# Mutating a nanobody against a Variovorax PAAR protein

The target is a PAAR domain-containing protein from an unclassified Variovorax, possibly a single domain of it: MHDLPPAERESQLSSGGSGLPVIRVGDKTTHGGFVIEGIDDFKIDGVPVSGVGHKVVCPRCFGVHQIAEGSARTVVHGIPIATESMKTTCGALLIASQKRFCLDPSTILTSRTGQAA

The starting nanobody, numbered sequentially rather than by an antibody scheme: QVKLEESGGGLVQAGRSLRLSCAASEHLDNVVMMGWFRQAPGKERESVAVIIEMFGSKSYADSVKGRFTISRDNAKKTLYLQMNSLKPEDTAVYYCAALGLRSDEYTSWGQGTQVTVSS

Co-folded model of the target and the binder:
């Protein structure tokens, strides 16, 4: 048996020009904000990758917000991985600092408290 | 929780300078961001200048770049906004704000100080 476990296959990233680049801790937003959380054991170039529900600080909206969108196809530890152009809960768009590792984009519902009620 | 008080506002002629101060009630060691916001009559509140401590960076609105400088004096628990080359468009109530990561309750806003720039 040479197949990877399902969780490892869910975390695999493509390299190339297809899709949109993956978001990591320290990446910026169109509001001038920064991603401050990620998955500690899933990294690109030593920096944790980020996904739905991870915290973002926003100087424009002044507060702590969250990544609101992520890939339906690439899920690590139950967290849909975010790409460039996906939204935060304050309406900012994420901007990837690395451009090599990309995902085909997809949209996931926000993790906001109260939306599931 | 940090309590914030602004000072230094007033009436000033266009082209002149003002320096706003924001005094904090306690030491700012755990602050993630501090900044200045402003709200002109009939307009939404907008970000003016923010220090993002976590990344050692400063963010300025395009309308104030090169004219305004944000700074902080950790020893005095004070945030400053140096406003040079003031324009009538800078007329607004200016608010100081601070955000910490201890909890959501660590977001504080001052009561505001009026800046009026006459031509």
């Amino acid at each position: 048996m040479h197949d990877l476990p399902p969780a490892e296959r869910e975390s695999q990233l493509s390299s190339g020009g297809s899709g949109l680049p993956v978001i990591r801790v320290g990446d910026k937003t169109t509001h001038g904000g920064f991603v401050i959380e990620g998955i500690d054991d899933f990294k690109i170039d030593g920096v944790p990758v980020s996904g739905v529900g991870h915290k973002v600080v926003c100087p424009r909206c002044f507060g702590v917000h969250q990544i609101a969108e992520g890939s339906a196809r690439t899920v690590v530890h139950g967290i849909p991985i975010a790409t460039e152009s996906m939204k935060t809960t304050c309406g900012a768009l994420l901007i990837a600092s690395q451009k090599r590792f990309c995902l085909d984009p997809s949209t996931i519902l926000t993790s906001r408290t109260g939306q599931a009620a | 929780q940090v309590k914030l008080e602004e000072s230094g506002g007033g009436l000033v002629q266009a082209g002149r300078s003002l320096r706003l101060s924001c005094a904090a009630s306690e030491h700012l060691d755990n602050v993630v961001m501090m900044g200045w916001f402003r709200q002109a009559p009939g307009k939404e509140r907008e970000s003016v200048a923010v220090i993002i401590e976590m990344f050692g960076s400063k963010s300025y609105a395009d309308s104030v770049k090169g004219r305004f400088t944000i700074s902080r004096d950790n020893a005095k628990k004070t945030l400053y906004l140096q406003m040079n080359s003031l324009k009538p468009e800078d007329t607004a109530v200016y608010y100081c704000a601070a955000l910490g990561l201890r909890s959501d309750e660590y977001t504080s806003w001052g009561q505001g100080t009026q800046v009026t720039v006459s031509s």

The structures and binding effects below may be plausible, but all are computed, not measured.

## Mutant 1

The starting nanobody is the first incumbent, the design to beat. Its CDR3 residue A97 rests against target F62. What does A to M at position 97 do?

Prediction: Affinity is much lower, and no reliable binding mode emerges. The space beside F62 probably cannot hold methionine's longer side chain.

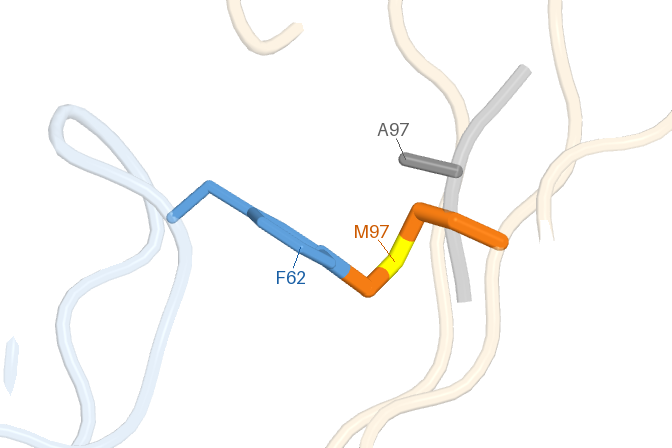
A to M at position 97 beside target F62, with the old side chain gray, the new one orange and target residues blue. The close-ups each come from a single predicted structure, whose polar contacts are dashed; the description keeps to bonds found in a majority of the models.

## Mutant 2

Binder I52 touches target F34 and P59, L101 touches target V64, and T107 touches target F62. What follows from I to L at position 52, L to F at position 101 and T to I at position 107?

Prediction: The trio is predicted to destabilize the complex severely, leaving its geometry uncertain. All the new residues are hydrophobic, so shape may be the trouble, but no single mutation can be blamed.

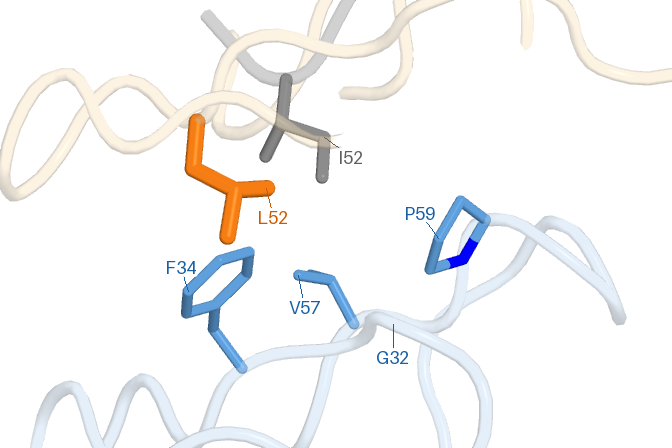
I to L at position 52, with target G32, F34, V57 and P59.

## Mutant 3

In CDR1, M33 lies across target V57, C58, P59 and F62. How does M to F at position 33 fare?

Prediction: Predicted affinity is far lower, with no dependable placement on the target. A flexible, nonpolar methionine can presumably follow this surface in a way that a rigid ring cannot.

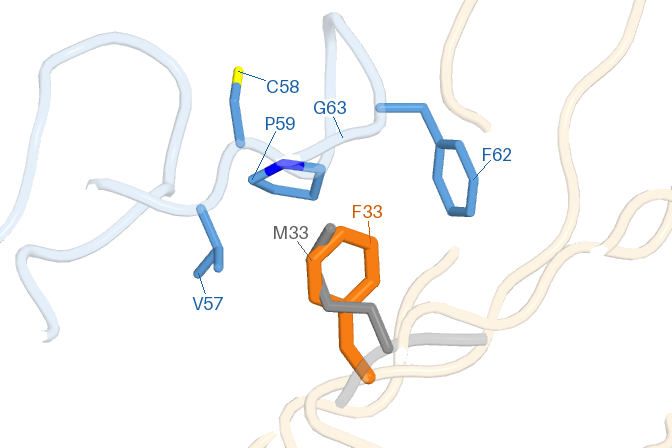
M to F at position 33, with target V57, C58, P59, F62 and G63.

## Mutant 4

Binder M33 and A97 share target F62, and M33 also reaches V57, C58 and P59. What about M to H at position 33 with A to L at position 97?

Prediction: The pair is predicted to destabilize the complex greatly, and the model settles on no clear arrangement. Histidine brings a polar ring and leucine adds bulk, either of which could disrupt the fit around F62.

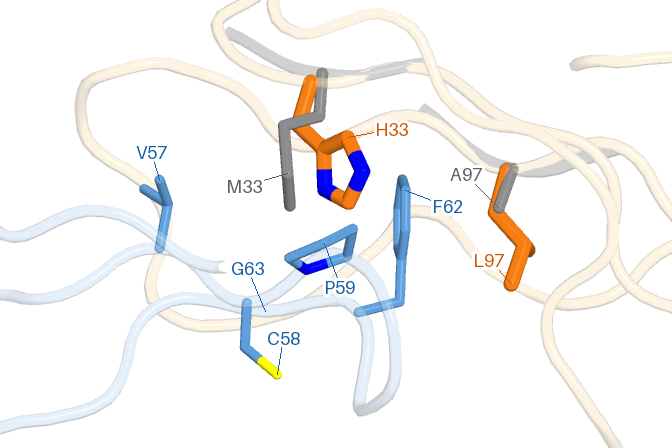
M to H at position 33 and A to L at position 97, overlaid on the incumbent's pose, with target V57, C58, P59, F62 and G63.

## Mutant 5

In CDR2, S57 grazes target F34, while L99 in CDR3 covers target F62, G63 and V64. What happens with S to D at position 57 and L to T at position 99?

Prediction: Predicted affinity is lower. Binder D57 sits more firmly against F34, but T99 keeps only F62, and framework W109 loses its contact with F62. Reduced hydrophobic coverage is a likely cause, though a charge beside F34 may also cost something.

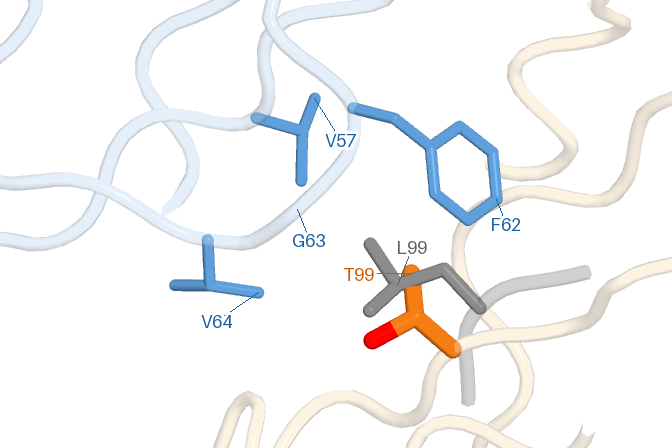
L to T at position 99, with target V57, F62, G63 and V64.

## Mutant 6

Binder V32 meets target V57, and L99 spans target F62, G63 and V64. What is the effect of V to A at position 32 plus L to Y at position 99?

Prediction: Affinity is much lower, and the docking is unreliable. Alanine may leave a gap or tyrosine may crowd the surface; their effects cannot be separated.

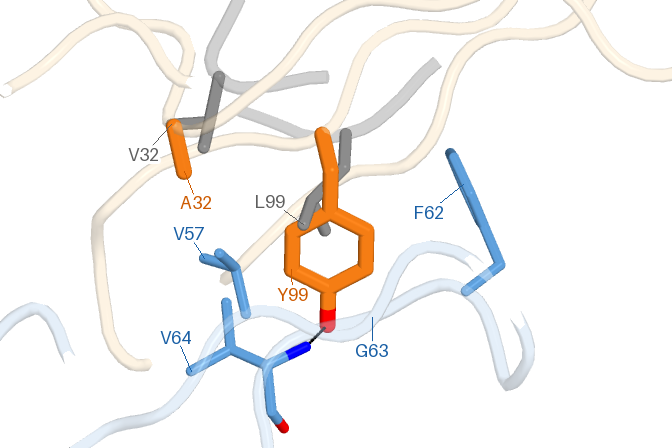
L to Y at position 99 and V to A at position 32, with target V57, F62, G63 and V64.

## Mutant 7

In CDR1, D29 has no lasting contact with the target, whereas T107 in CDR3 touches target F62. How do D to S at position 29 and T to I at position 107 compare with the incumbent?

Prediction: They are predicted to stabilize the complex, and this mutant becomes the incumbent. Binder S29 stays clear of the target, I107 keeps F62, and W109 loses it. Isoleucine plausibly suits the aromatic ring better than polar threonine, although the mutation at 29 may contribute.

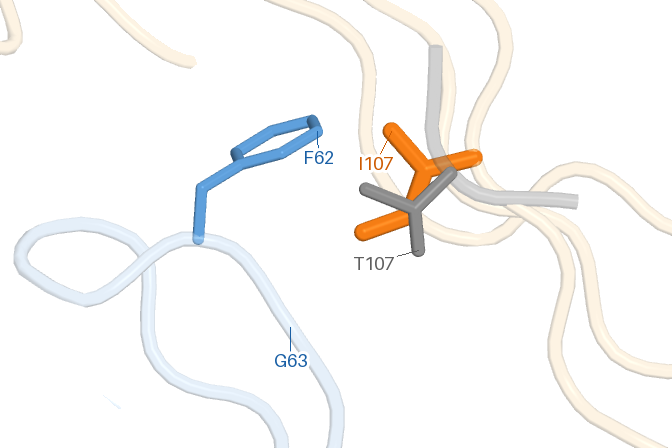
T to I at position 107, with target F62 and G63.

## Mutant 8

Binder M33 contacts target V57, C58, P59 and F62; S59 meets target P59; and L99 covers target F62, G63 and V64. What comes of M to E at position 33, S to Y at position 59 and L to M at position 99?

Prediction: Predicted affinity is far lower, and no trustworthy complex is modelled. Burying glutamate's charge against nonpolar residues is a likely penalty, but the other mutations could share the blame.

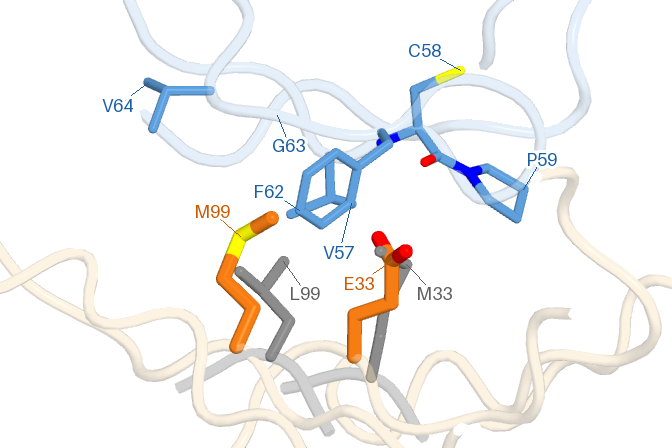
M to E at position 33 and L to M at position 99, with target V57, C58, P59, F62, G63 and V64.

## Mutant 9

With binder M33 lying over target V57, C58, P59 and F62, what does M to I at position 33 do?

Prediction: It is predicted to destabilize the complex strongly. I33 retains V57, P59 and F62 but misses C58. Binder V32 and W109 gain contacts with V57 and F62 respectively, while binder V50 loses F62, I52 loses P59 and F55 loses I36. The shorter, branched side chain seems to shift the whole interface, so hydrophobicity alone is not enough.

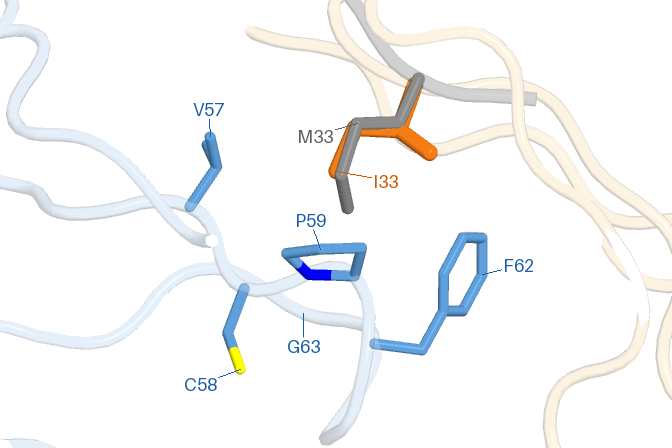
M to I at position 33, with target V57, C58, P59, F62 and G63.

## Mutant 10

Binder V32 now only brushes target V57, and F55 in CDR2 lies against target G26, F34 and I36. What results from V to L at position 32 and F to P at position 55?

Prediction: Affinity is much lower. Binder L32 engages V57 and M33 gains G63, but P55 makes no sustained contact and binder S57 loses F34. Removing the aromatic ring from this hydrophobic patch probably dominates, and proline may also distort the loop.

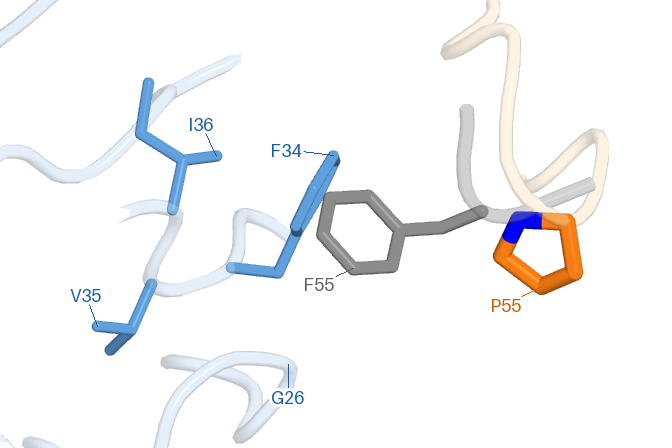
F to P at position 55, with target G26, F34, V35 and I36.

## Mutant 11

In CDR2, G56 makes no persistent target contact. What does G to S at position 56 change?

Prediction: Predicted affinity is higher, giving a new incumbent. S56 also stays off the target, and binder M33 loses target V57, so the contacts do not explain the gain. Serine might steady the loop carrying F55.

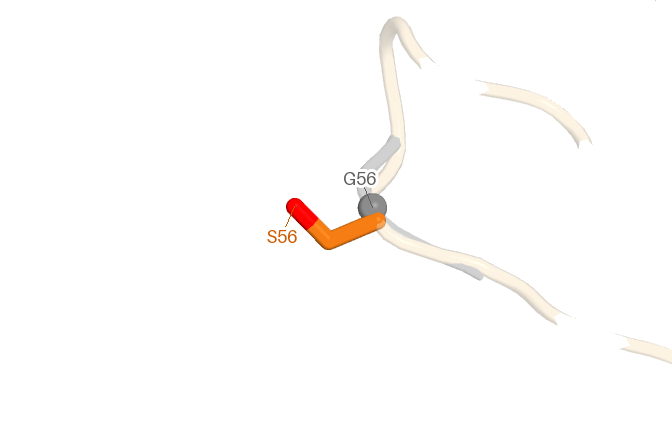
G to S at position 56, with no target residue near enough to draw.

## Mutant 12

In CDR3, G100 has no regular target contact and E105 touches target V64. How does the complex respond to G to F at position 100 and E to T at position 105?

Prediction: The pair is predicted to stabilize it, and both mutations join the incumbent. Binder F100 makes no steady contact, and T105 keeps V64. Binder M33 regains V57, while framework S47 now hydrogen-bonds to the target P59 backbone and rests against R60. A reshaped CDR3 may seat the nanobody better, or V64 may prefer an uncharged neighbor.

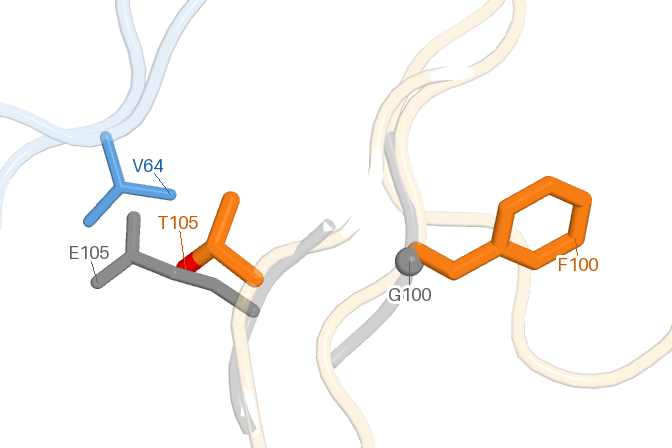
E to T at position 105 and G to F at position 100, with target V64.

## Mutant 13

Binder M33 spans target V57, C58, P59 and F62, S59 touches target P59, and A98 skims target F62. What follows from M to Y at position 33, S to L at position 59 and A to L at position 98?

Prediction: Predicted affinity is far lower, with the binding mode unresolved. Each mutation adds bulk, so crowding is plausible, and tyrosine may share phenylalanine's difficulty at 33.

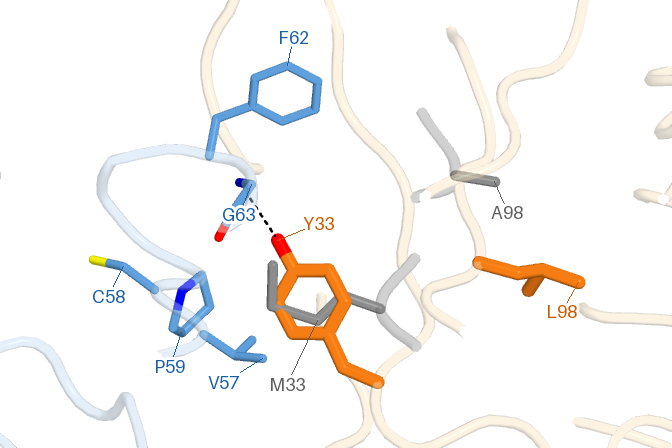
M to Y at position 33 and A to L at position 98, with target V57, C58, P59, F62 and G63.

## Mutant 14

Binder S57 contacts target F34, and A97 contacts target F62. What about S to T at position 57 with A to P at position 97?

Prediction: Affinity is essentially unchanged, so the incumbent stays. Both new residues keep the old contacts. Proline is compact, which may explain why it fits where methionine does not.

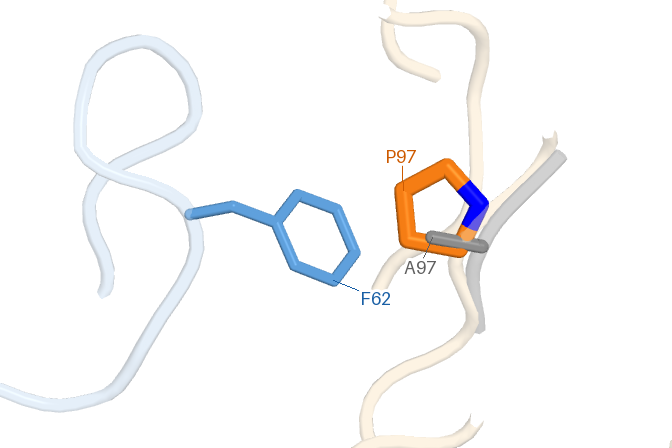
A to P at position 97, with target F62.

## Mutant 15

In CDR1, M34 makes only glancing contact with target F62. How does M to L at position 34 fare?

Prediction: Predicted affinity is about the same, and the mutation is not kept. Leucine touches F62 just as lightly, probably because this position mainly serves the nanobody's own core.

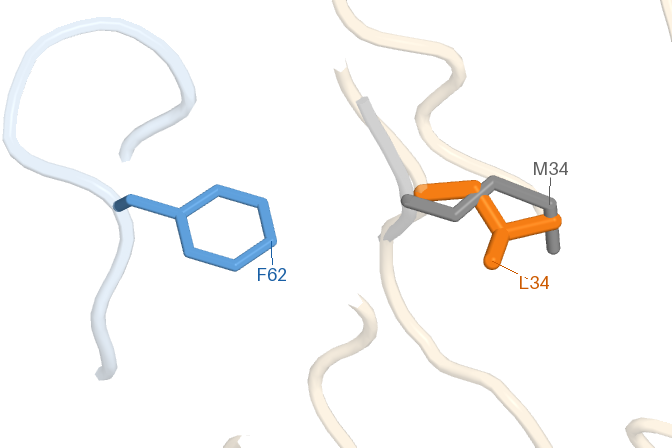
M to L at position 34, with target F62.

## Mutant 16

E53 and K58 in CDR2 and S103 in CDR3 all lack stable target contacts. What is the effect of E to D at position 53, K to L at position 58 and S to P at position 103?

Prediction: Together they are predicted to stabilize the complex, and all pass into the incumbent. None gains a lasting contact, and binder V50 loses target F62, so the contacts offer no explanation. Altered charge or a stiffer CDR3 might be responsible.

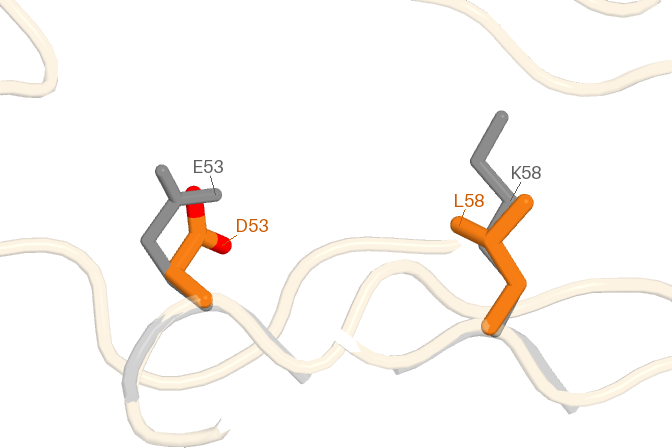
E to D at position 53 and K to L at position 58, with no target residue near enough to draw.

## Mutant 17

Binder M33 covers target V57, C58, P59 and F62; I52 touches target F34 and P59; and L101 brushes target I36 and V64. What happens with M to F at position 33, I to L at position 52 and L to E at position 101?

Prediction: Affinity is much lower, and the nanobody cannot be placed with confidence. Phenylalanine at 33 was enough to do this in mutant 3, so little can be inferred about the other mutations.

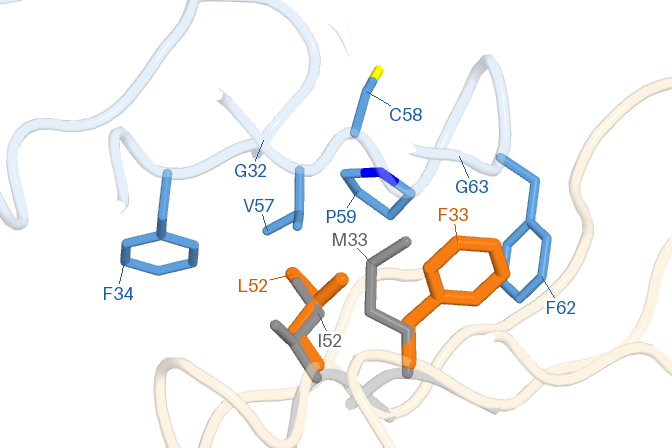
M to F at position 33 and I to L at position 52, overlaid on the incumbent's pose, with target G32, F34, V57, C58, P59, F62 and G63.

## Mutant 18

Binder M33 reaches target V57, C58, P59 and F62, and S59 adjoins target P59. What comes of M to V at position 33 and S to D at position 59?

Prediction: The pair is predicted to destabilize the complex greatly. Binder V33 keeps only P59 and F62, while D59 forms a salt bridge with target R60. Binder S47 loses its hydrogen bond, F55 loses I36 and S57 loses F34. The new charge pair apparently cannot offset the lost packing.

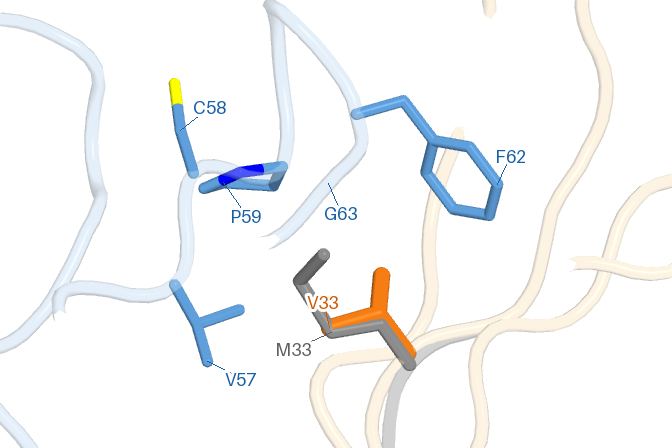
M to V at position 33, with target V57, C58, P59, F62 and G63.

## The final design and what the target wants

Mutant 16 is the best overall, with a confidently modelled interface and much higher predicted affinity than the start. It accumulates the mutations of mutants 7, 11, 12 and 16: QVKLEESGGGLVQAGRSLRLSCAASEHLSNVVMMGWFRQAPGKERESVAVIIDMFSSLSYADSVKGRFTISRDNAKKTLYLQMNSLKPEDTAVYYCAALFLRPDTYISWGQGTQVTVSS

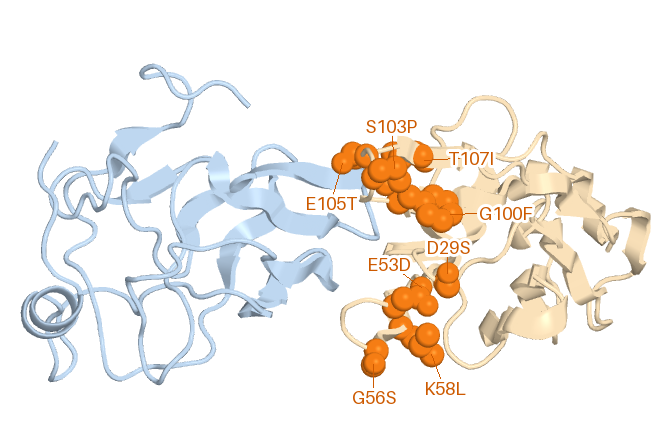
The final complex, with the target pale blue, the binder pale orange and side chains that differ from the start as orange spheres.

The predictions favor close hydrophobic packing around target F62, supplied by binder M33, F37, A97, L99 and I107. Methionine at 33 also covers target V57, C58 and P59, and every mutant replacing it has much lower predicted affinity. Position 97 appears to need a compact residue such as alanine or proline. Leucine at 99 extends the coverage to target G63 and V64, and isoleucine seems to suit 107.

CDR2 holds the neighboring patch. The favored arrangement puts aromatic F55 against target G26, F34 and I36, with nonpolar V50, I52 and M54 spread over P59, F34 and I36. Small serines complete the edge: binder S57 at F34, S59 at P59, and S47 hydrogen-bonded to the P59 backbone.

The predictions argue against rings, branching or charge at 33 and long side chains at 97. Less certainly, since other mutations came along, they disfavor replacing L99 or F55 and trading packing for a salt bridge to target R60. They favor keeping this core and varying the loop positions around it, where most of the retained mutations lie.